Q: The target is the bacterial cell division protein ZapA: MSHRVKVEIYDQPYTISGELDPEYVTQLARLVDEKMRGIARDSGTVDSVRVAVLAALAIADELESLRQEHARRDASVRERAERCLTLVERALRQSA

The starting nanobody, numbered sequentially, is: QVQLQESGGGLVQAGGSLRLSCAASGNIRLPLLMGWYRQAPGKEREFVASIDVLGDPNYADSVKGRFTISRDNAKNTVYLQMNSLKPEDTAVYYCAVKEFEAGSSGESLTYWGQGTQVTVSS

Predicted starting complex, target first:
């Protein structure tokens, strides 16, 4: 066990054990806490389970959005690389 | 980018009913909260009702028991059933949609409709 990290999320204490950097784990906890508090304020609810589910949905949406953007960028780079390869191959054959 | 279209407002006698609708369109990803606010002449905009994406409603005390909010997630549409209307319910009713901004841990984006007039005559 490399580290034991104490964090507070939505007024509840937790101890998280593992090899991840303690400061990084603290940042993860802060992110979740801030999402939950923002949702609770906006929705007017104090039911912590419902707030946690809504926060998980928001995080899942952000993750999926980033995955889709990454996939689009990879496809664009690959397409441009293939066009460049085609042009170079033609130029080498013509100059030979 | 996001457009909110309210409908269903109008003139009604006290004790009557109206049903407001608001359809959200455009670049909406996850509308975590949809709701209604109202503003009477010379007054500040006030909260009326909201409903989260899981279907749990929240109401202002002044409308509890008379208004019912619902939403259709497939259509990104929120409804407000207004029963037992009173002259003090007269206001412009605004649709609101909230979602969290990408990359933000606690910030939300609120989109507003242009409003629909509800007038309750005595």
């Amino acid at each position: 066990m490399s580290h034991r990290v104490k964090v507070e999320i939505y007024d509840q204490p937790y101890t998280i054990s593992g090899e991840l950097d303690p400061e990084y784990v603290t940042q993860l906890a802060r992110l979740v806490d801030e999402k939950m508090r923002g949702i609770a304020r906006d929705s007017g609810t104090v039911d912590s389970v419902r707030v946690a589910v809504l926060a998980a949905l928001a995080i899942a949406d952000e993750l999926e959005s980033l995955r889709q953007e990454h996939a689009r960028r990879d496809a664009s780079v690959r397409e441009r690389a293939e066009r460049c390869l085609t042009l170079v191959e033609r130029a080498l054959r013509q100059s030979a | 980018q996001v457009q909110l279209q309210e409908s269903g407002g109008g003139l009604v006698q006290a004790g009557g009913s109206l049903r407001l609708s608001c359809a959200a369109s455009g670049n909406i990803r996850l509308p975590l909260l949809m709701g209604w606010y109202r503003q009477a002449p010379g007054k500040e905009r006030e909260f009326v009702a909201s409903i989260d994406v899981l279907g749990d409603p929240n109401y202002a005390d002044s409308v509890k028991g008379r208004f019912t909010i619902s939403r259709d997630n497939a259509k990104n549409t929120v409804y407000l059933q207004m029963n037992s209307l009173k002259p003090e319910d007269t206001a412009v009713y605004y649709c609101a949609v909230k979602e969290f901004e990408a990359g933000s841990s606690g910030e939300s984006l609120t989109y507003w409709g242009q409003g629909t007039q509800v007038t309750v005559s005595s």

How does it sit?

A: All three CDR loops meet a mostly helical surface. In CDR1, Arg29 forms a salt bridge with ZapA's Asp61, and Leu30 rests against ZapA's Leu57. In CDR2, Asp52 and Asp56 pair with the target's Arg50, while the binder's Leu54 lies against the target's Val53 and Leu54. CDR3 reaches ZapA's Lys35, Ile39, Asp42 and Glu62. These structures and every effect on binding are computed, not measured.

Q: What does D52R do in CDR2?

A: It is predicted to be damaging, so the starting sequence remains the working design. Asp52 pairs with ZapA's Arg50, whereas the mutant cannot be placed reliably. A long, positive side chain probably crowds the site and repels that arginine.

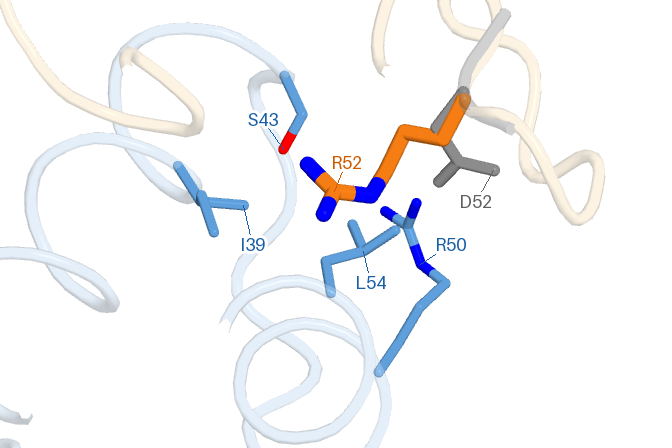
D52R, overlaid on the earlier pose near ZapA's Arg50 and Leu54, with the old side chain gray, the new orange and target residues blue. The close-ups each come from a single predicted structure, whose polar contacts are dashed; the text counts only contacts that most of the models share.

Q: What about S50N with S105G?

A: The pair is predicted to be advantageous and enters the working design. In CDR2, Ser50 only grazes ZapA's Ser43, but the longer Asn50 hydrogen-bonds to the backbone of ZapA's Asp42 and Ser43. In CDR3, Gly105 trades serine's packing on the target's Glu34 for a backbone hydrogen bond to its Lys35. Either mutation could be responsible.

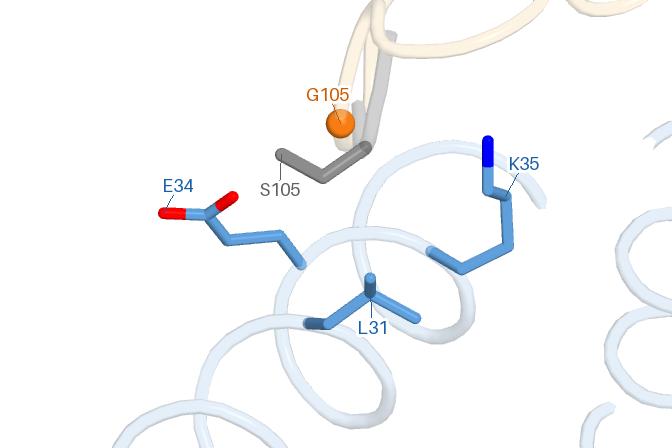
S105G beside ZapA's Leu31, Glu34 and Lys35.

Q: And L30I with L54I?

A: This mutant is predicted to be severely damaging and is dropped. The binder's leucines cover ZapA's hydrophobic Val53, Leu54 and Leu57; with isoleucines, no dependable pose emerges. Branching nearer the backbone may spoil the fit at either position.

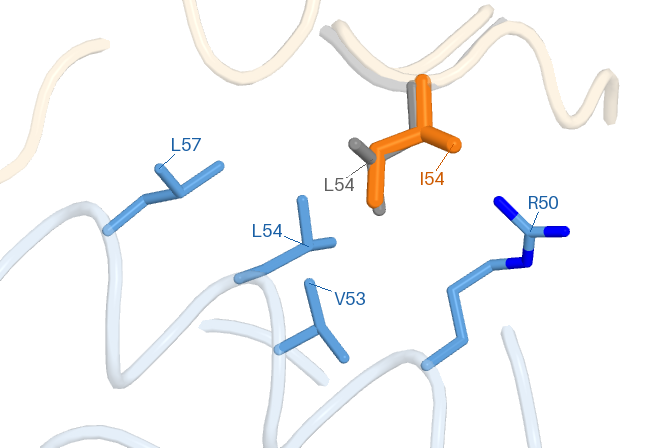
L54I with ZapA's Arg50, Val53, Leu54 and Leu57.

Q: How does F100Y fare in CDR3?

A: It is predicted to be advantageous and is kept. Phe100 lies against ZapA's Lys35, Gly38 and Ile39. Tyrosine retains Ile39 and both packs against and hydrogen-bonds to the target's Asp42. The hydroxyl seems to suit a spot where a hydrophobic side chain borders a carboxylate.

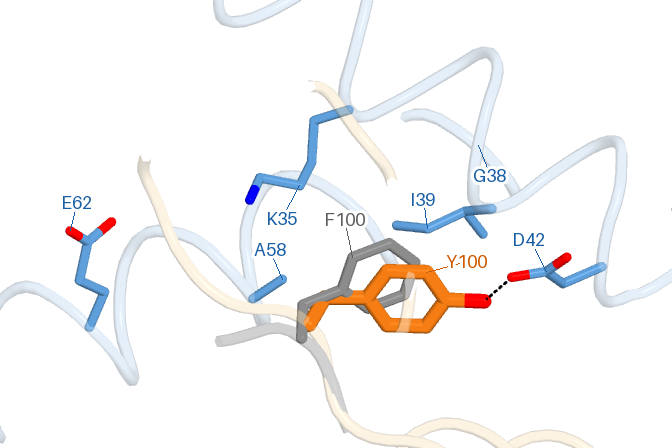
F100Y near ZapA's Lys35, Gly38, Ile39 and Asp42.

Q: What happens with D52N?

A: This mutation is predicted to be advantageous and joins the working design. Asn52 gives up the salt bridge to ZapA's Arg50, still touches its Leu54, and hydrogen-bonds to its loop residue Thr45. The binder's Asn50 loses its bond to the target's Ser43 backbone. A compact amide apparently serves better here than a charge.

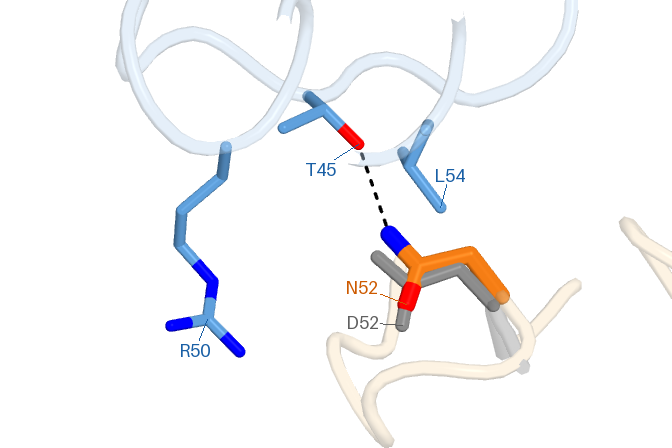
D52N among ZapA's Thr45, Arg50 and Leu54.

Q: Suppose N50Q is combined with N52I?

A: The combination is predicted to be severely damaging, and both asparagines stay. They bond to ZapA's Asp42 backbone and Thr45, while the mutant's placement is uncertain. Glutamine may overreach, and isoleucine's side chain cannot hydrogen-bond.

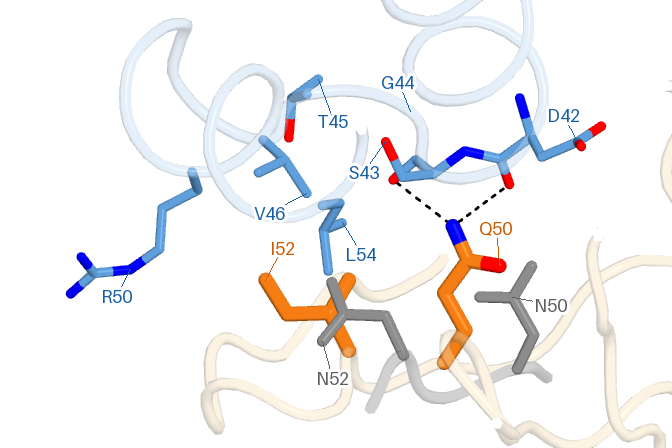
N52I and N50Q near ZapA's Asp42, Ser43 and Thr45.

Q: What of R29P with G106R?

A: Together they are predicted to be damaging and are discarded. Pro29 merely brushes ZapA's Asp61, losing the salt bridge. In CDR3, Arg106 leans on the target's Glu34, which glycine scarcely touches, and the binder's Asn52 switches from ZapA's Thr45 to Ser43. The lost charge pair is a plausible cost, though not isolated.

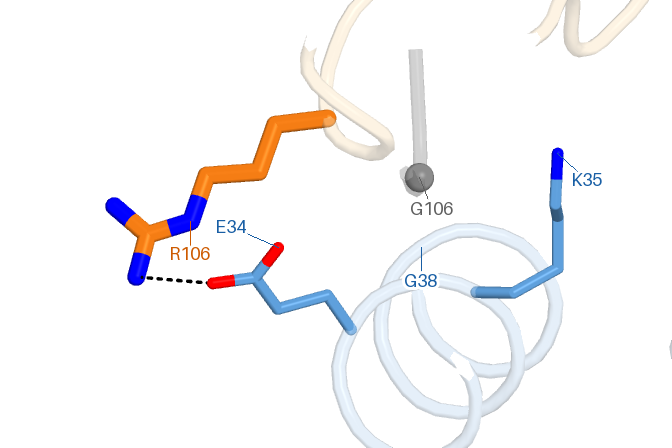
G106R beside ZapA's Glu34, Lys35 and Gly38.

Q: And L54Q with G106V?

A: That pairing is predicted to be severely damaging, leaving the working design unchanged. No trustworthy pose results. Glutamine would put a polar group against ZapA's Val53 and Leu54, and valine may restrict a turn that glycine allows.

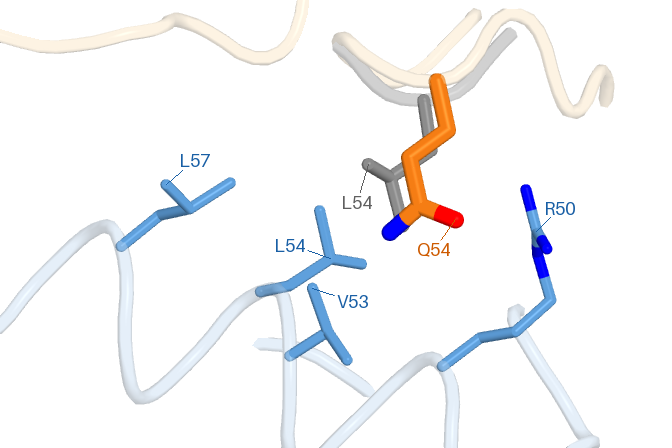
L54Q overlaid on the earlier pose, with ZapA's Arg50, Val53, Leu54 and Leu57.

Q: What comes of L33V with E101P?

A: These mutations are predicted to be advantageous, and both carry forward. In CDR1, the smaller Val33 keeps ZapA's Ser43 but releases its Asp42. In CDR3, Pro101 loses a backbone hydrogen bond to the target's Lys35 and hardly touches its Glu62. Elsewhere, the binder's Arg29 gains packing on ZapA's Ser65 and a hydrogen bond to its Gln68. The mutated residues' own contacts do not explain the gain; the loops may simply settle better.

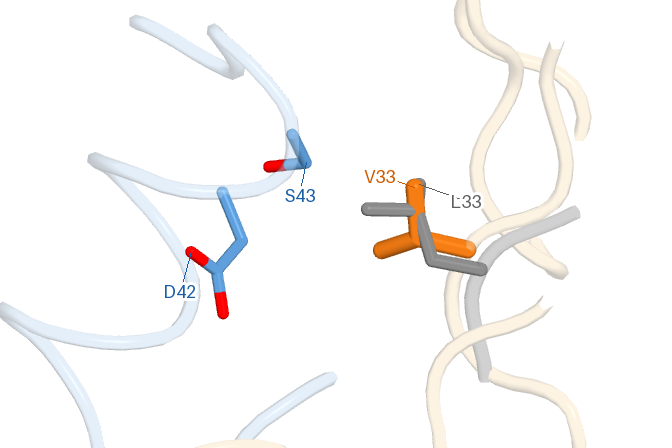
L33V next to ZapA's Asp42 and Ser43.

Q: How about Y100R with G106L?

A: The mutant is predicted to be damaging and is set aside. Arg100 abandons tyrosine's contacts with ZapA's Ile39 and Asp42, only skimming its Glu62. Leu106 packs against that glutamate, losing the backbone hydrogen bond that Gly106 now makes to the target's Arg41. CDR3 appears to rearrange, and either mutation might cause it.

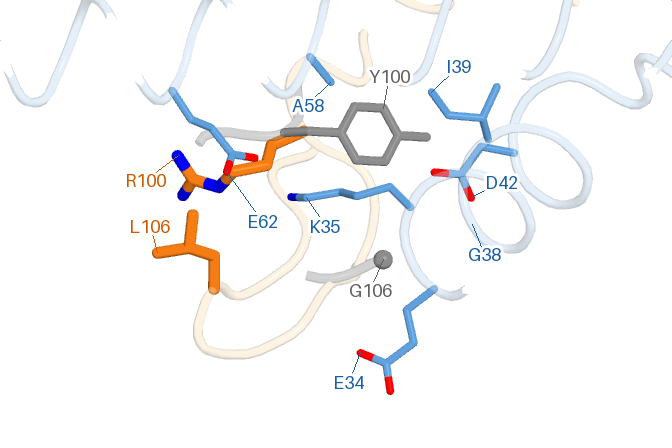
Y100R and G106L with ZapA's Ile39, Asp42 and Glu62.

Q: What does S108Y do in CDR3?

A: Even alone, it is predicted to be severely damaging, so serine stays. Ser108 hydrogen-bonds to ZapA's Asp42, whereas tyrosine only packs there. The binder's Arg29 also loses packing on the target's Asp61 and its bond to Gln68, suggesting that the bulky ring shifts the whole nanobody.

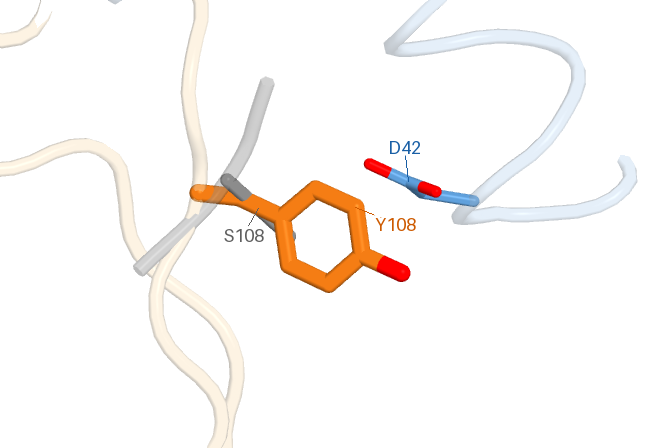
S108Y beside ZapA's Asp42.

Q: And R29H with D56Q?

A: This pair is predicted to be damaging and is not adopted. His29 hydrogen-bonds to ZapA's Asp61 and Ser65, but lacks arginine's salt bridge and its reach to Gln68. Gln56 touches the target's Arg50 without a complementary charge. Losing both salt bridges probably matters, though their shares are unknown.

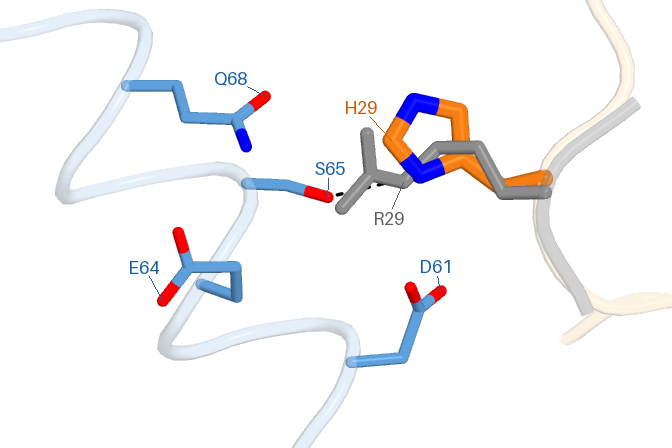
R29H with ZapA's Asp61, Glu64, Ser65 and Gln68.

Q: What follows from N52M with A102N?

A: The change is predicted to be severely damaging and is rejected. Met52 packs against ZapA's Ser43 and Leu54 but loses the bond to its Thr45. In CDR3, Asn102 gains hydrogen bonds to the target's Lys35 and Glu62 while giving up alanine's contact with Leu66. New hydrogen bonds evidently need not improve the overall fit.

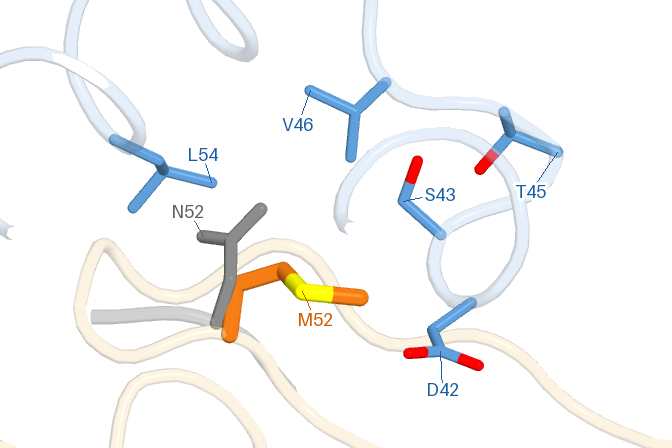
N52M near ZapA's Ser43, Thr45 and Leu54.

Q: How do Y100N and G106A fare together?

A: They are predicted to be damaging, so neither is kept. Asn100 leaves ZapA's Ile39 and Asp42 to hydrogen-bond with its Lys35, Asp61 and Ala58 backbone. Ala106 has no stable contact, forfeiting the bond to the target's Arg41. The new polar contacts seem not to repay those losses.

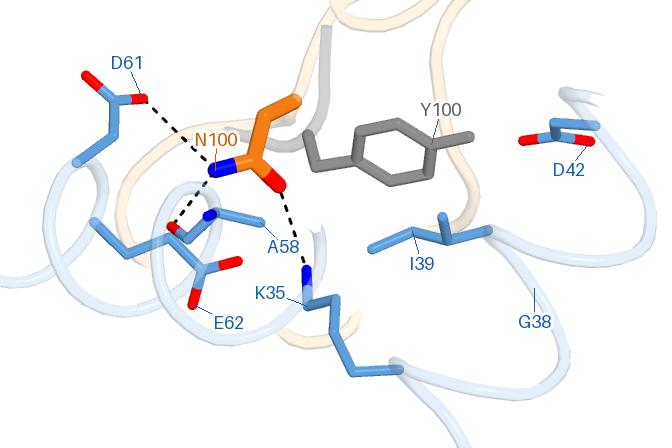
Y100N with ZapA's Lys35, Ile39, Asp42, Ala58 and Asp61.

Q: What about G103F in CDR3?

A: It is predicted to be damaging, and glycine remains. Both residues only graze ZapA's Glu62, and the binder's Pro101 even gains a backbone hydrogen bond to the target's Lys35. The contacts do not explain this result.

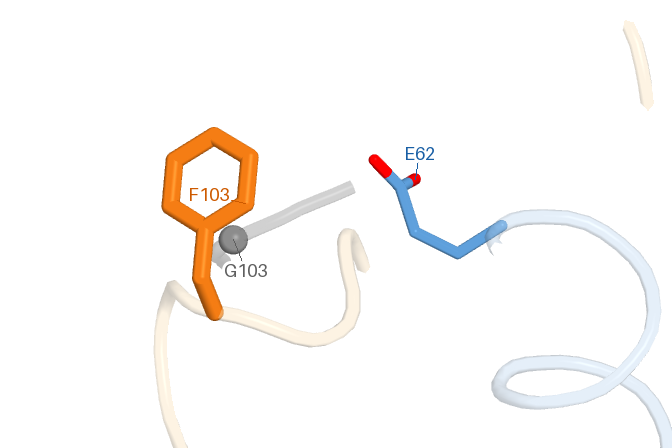
G103F near ZapA's Glu62.

Q: And N52F?

A: This mutation is predicted to be severely damaging, so Asn52 stays. Phenylalanine's ring cannot reproduce the bond to ZapA's Thr45, and the mutant has no reliable pose. Together with the arginine, isoleucine and methionine mutants, this suggests a site that wants something small and polar.

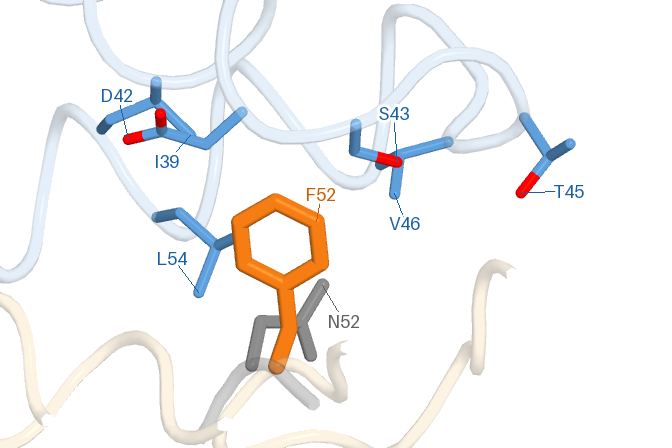
N52F near ZapA's Ser43, Thr45, Val46 and Leu54.

Q: What does K98R with G106K do in CDR3?

A: The pair is predicted to be severely damaging and is left out. Arg98 touches ZapA's Asp42 as lysine does, and Lys106 keeps the backbone bond to its Arg41 while adding packing on Glu34. Elsewhere, the binder's Arg29 loses the target's Gln68, and the binder's Leu32 loses Ile39 but gains Leu57. The local contacts leave so large an effect unexplained.

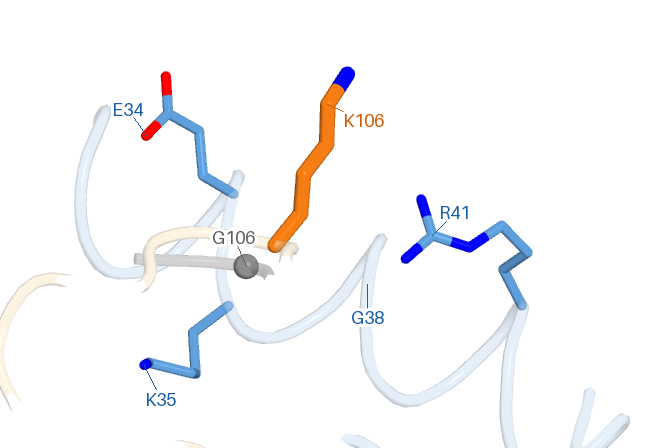
G106K with ZapA's Glu34, Lys35, Gly38 and Arg41.

Q: Which design is best overall?

A: The working design with L33V, S50N, D52N, F100Y, E101P and S105G, whose confidently modelled interface is predicted to be far better than the starting one: QVQLQESGGGLVQAGGSLRLSCAASGNIRLPLVMGWYRQAPGKEREFVANINVLGDPNYADSVKGRFTISRDNAKNTVYLQMNSLKPEDTAVYYCAVKEYPAGSGGESLTYWGQGTQVTVSS

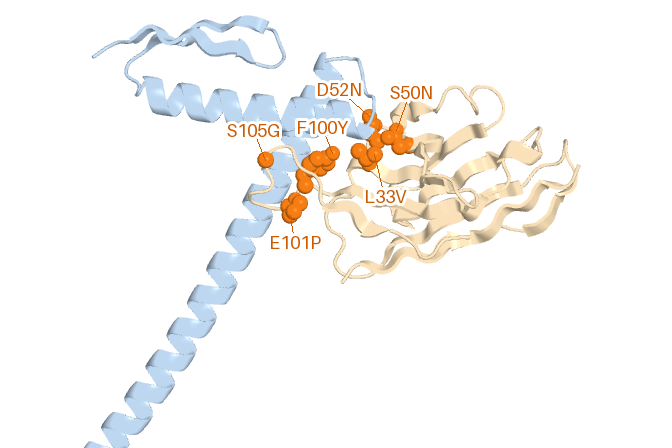
The final complex, with ZapA pale blue, the nanobody pale orange and side chains that differ from the start as orange spheres.

Q: What does ZapA want from a binder?

A: The predictions favor hydrophobic packing framed by well-matched polar groups. Binder leucines at 30, 32 and 54 cover ZapA's Ile39, Val53, Leu54, Leu57 and Ala58. The binder's Arg29 and Asp56 supply opposite charges for the target's Asp61 and Arg50. Compact asparagines at 50 and 52 engage ZapA's Asp42 backbone and Thr45, while the binder's Tyr100 and Ser108 hydrogen-bond to Asp42. Binder glycines at 105 and 106 bond through their backbones to the target's Lys35 and Arg41, and Val33 with Pro101 is favored as a pair.

The clearest things to avoid are arginine or phenylalanine at binder position 52, and aromatic rings at 103 or 108. Replacing Arg29, Leu30, Leu54, Asp56 or Gly106, or losing the ring at 100, also looks unfavorable, though that evidence comes only from paired mutations.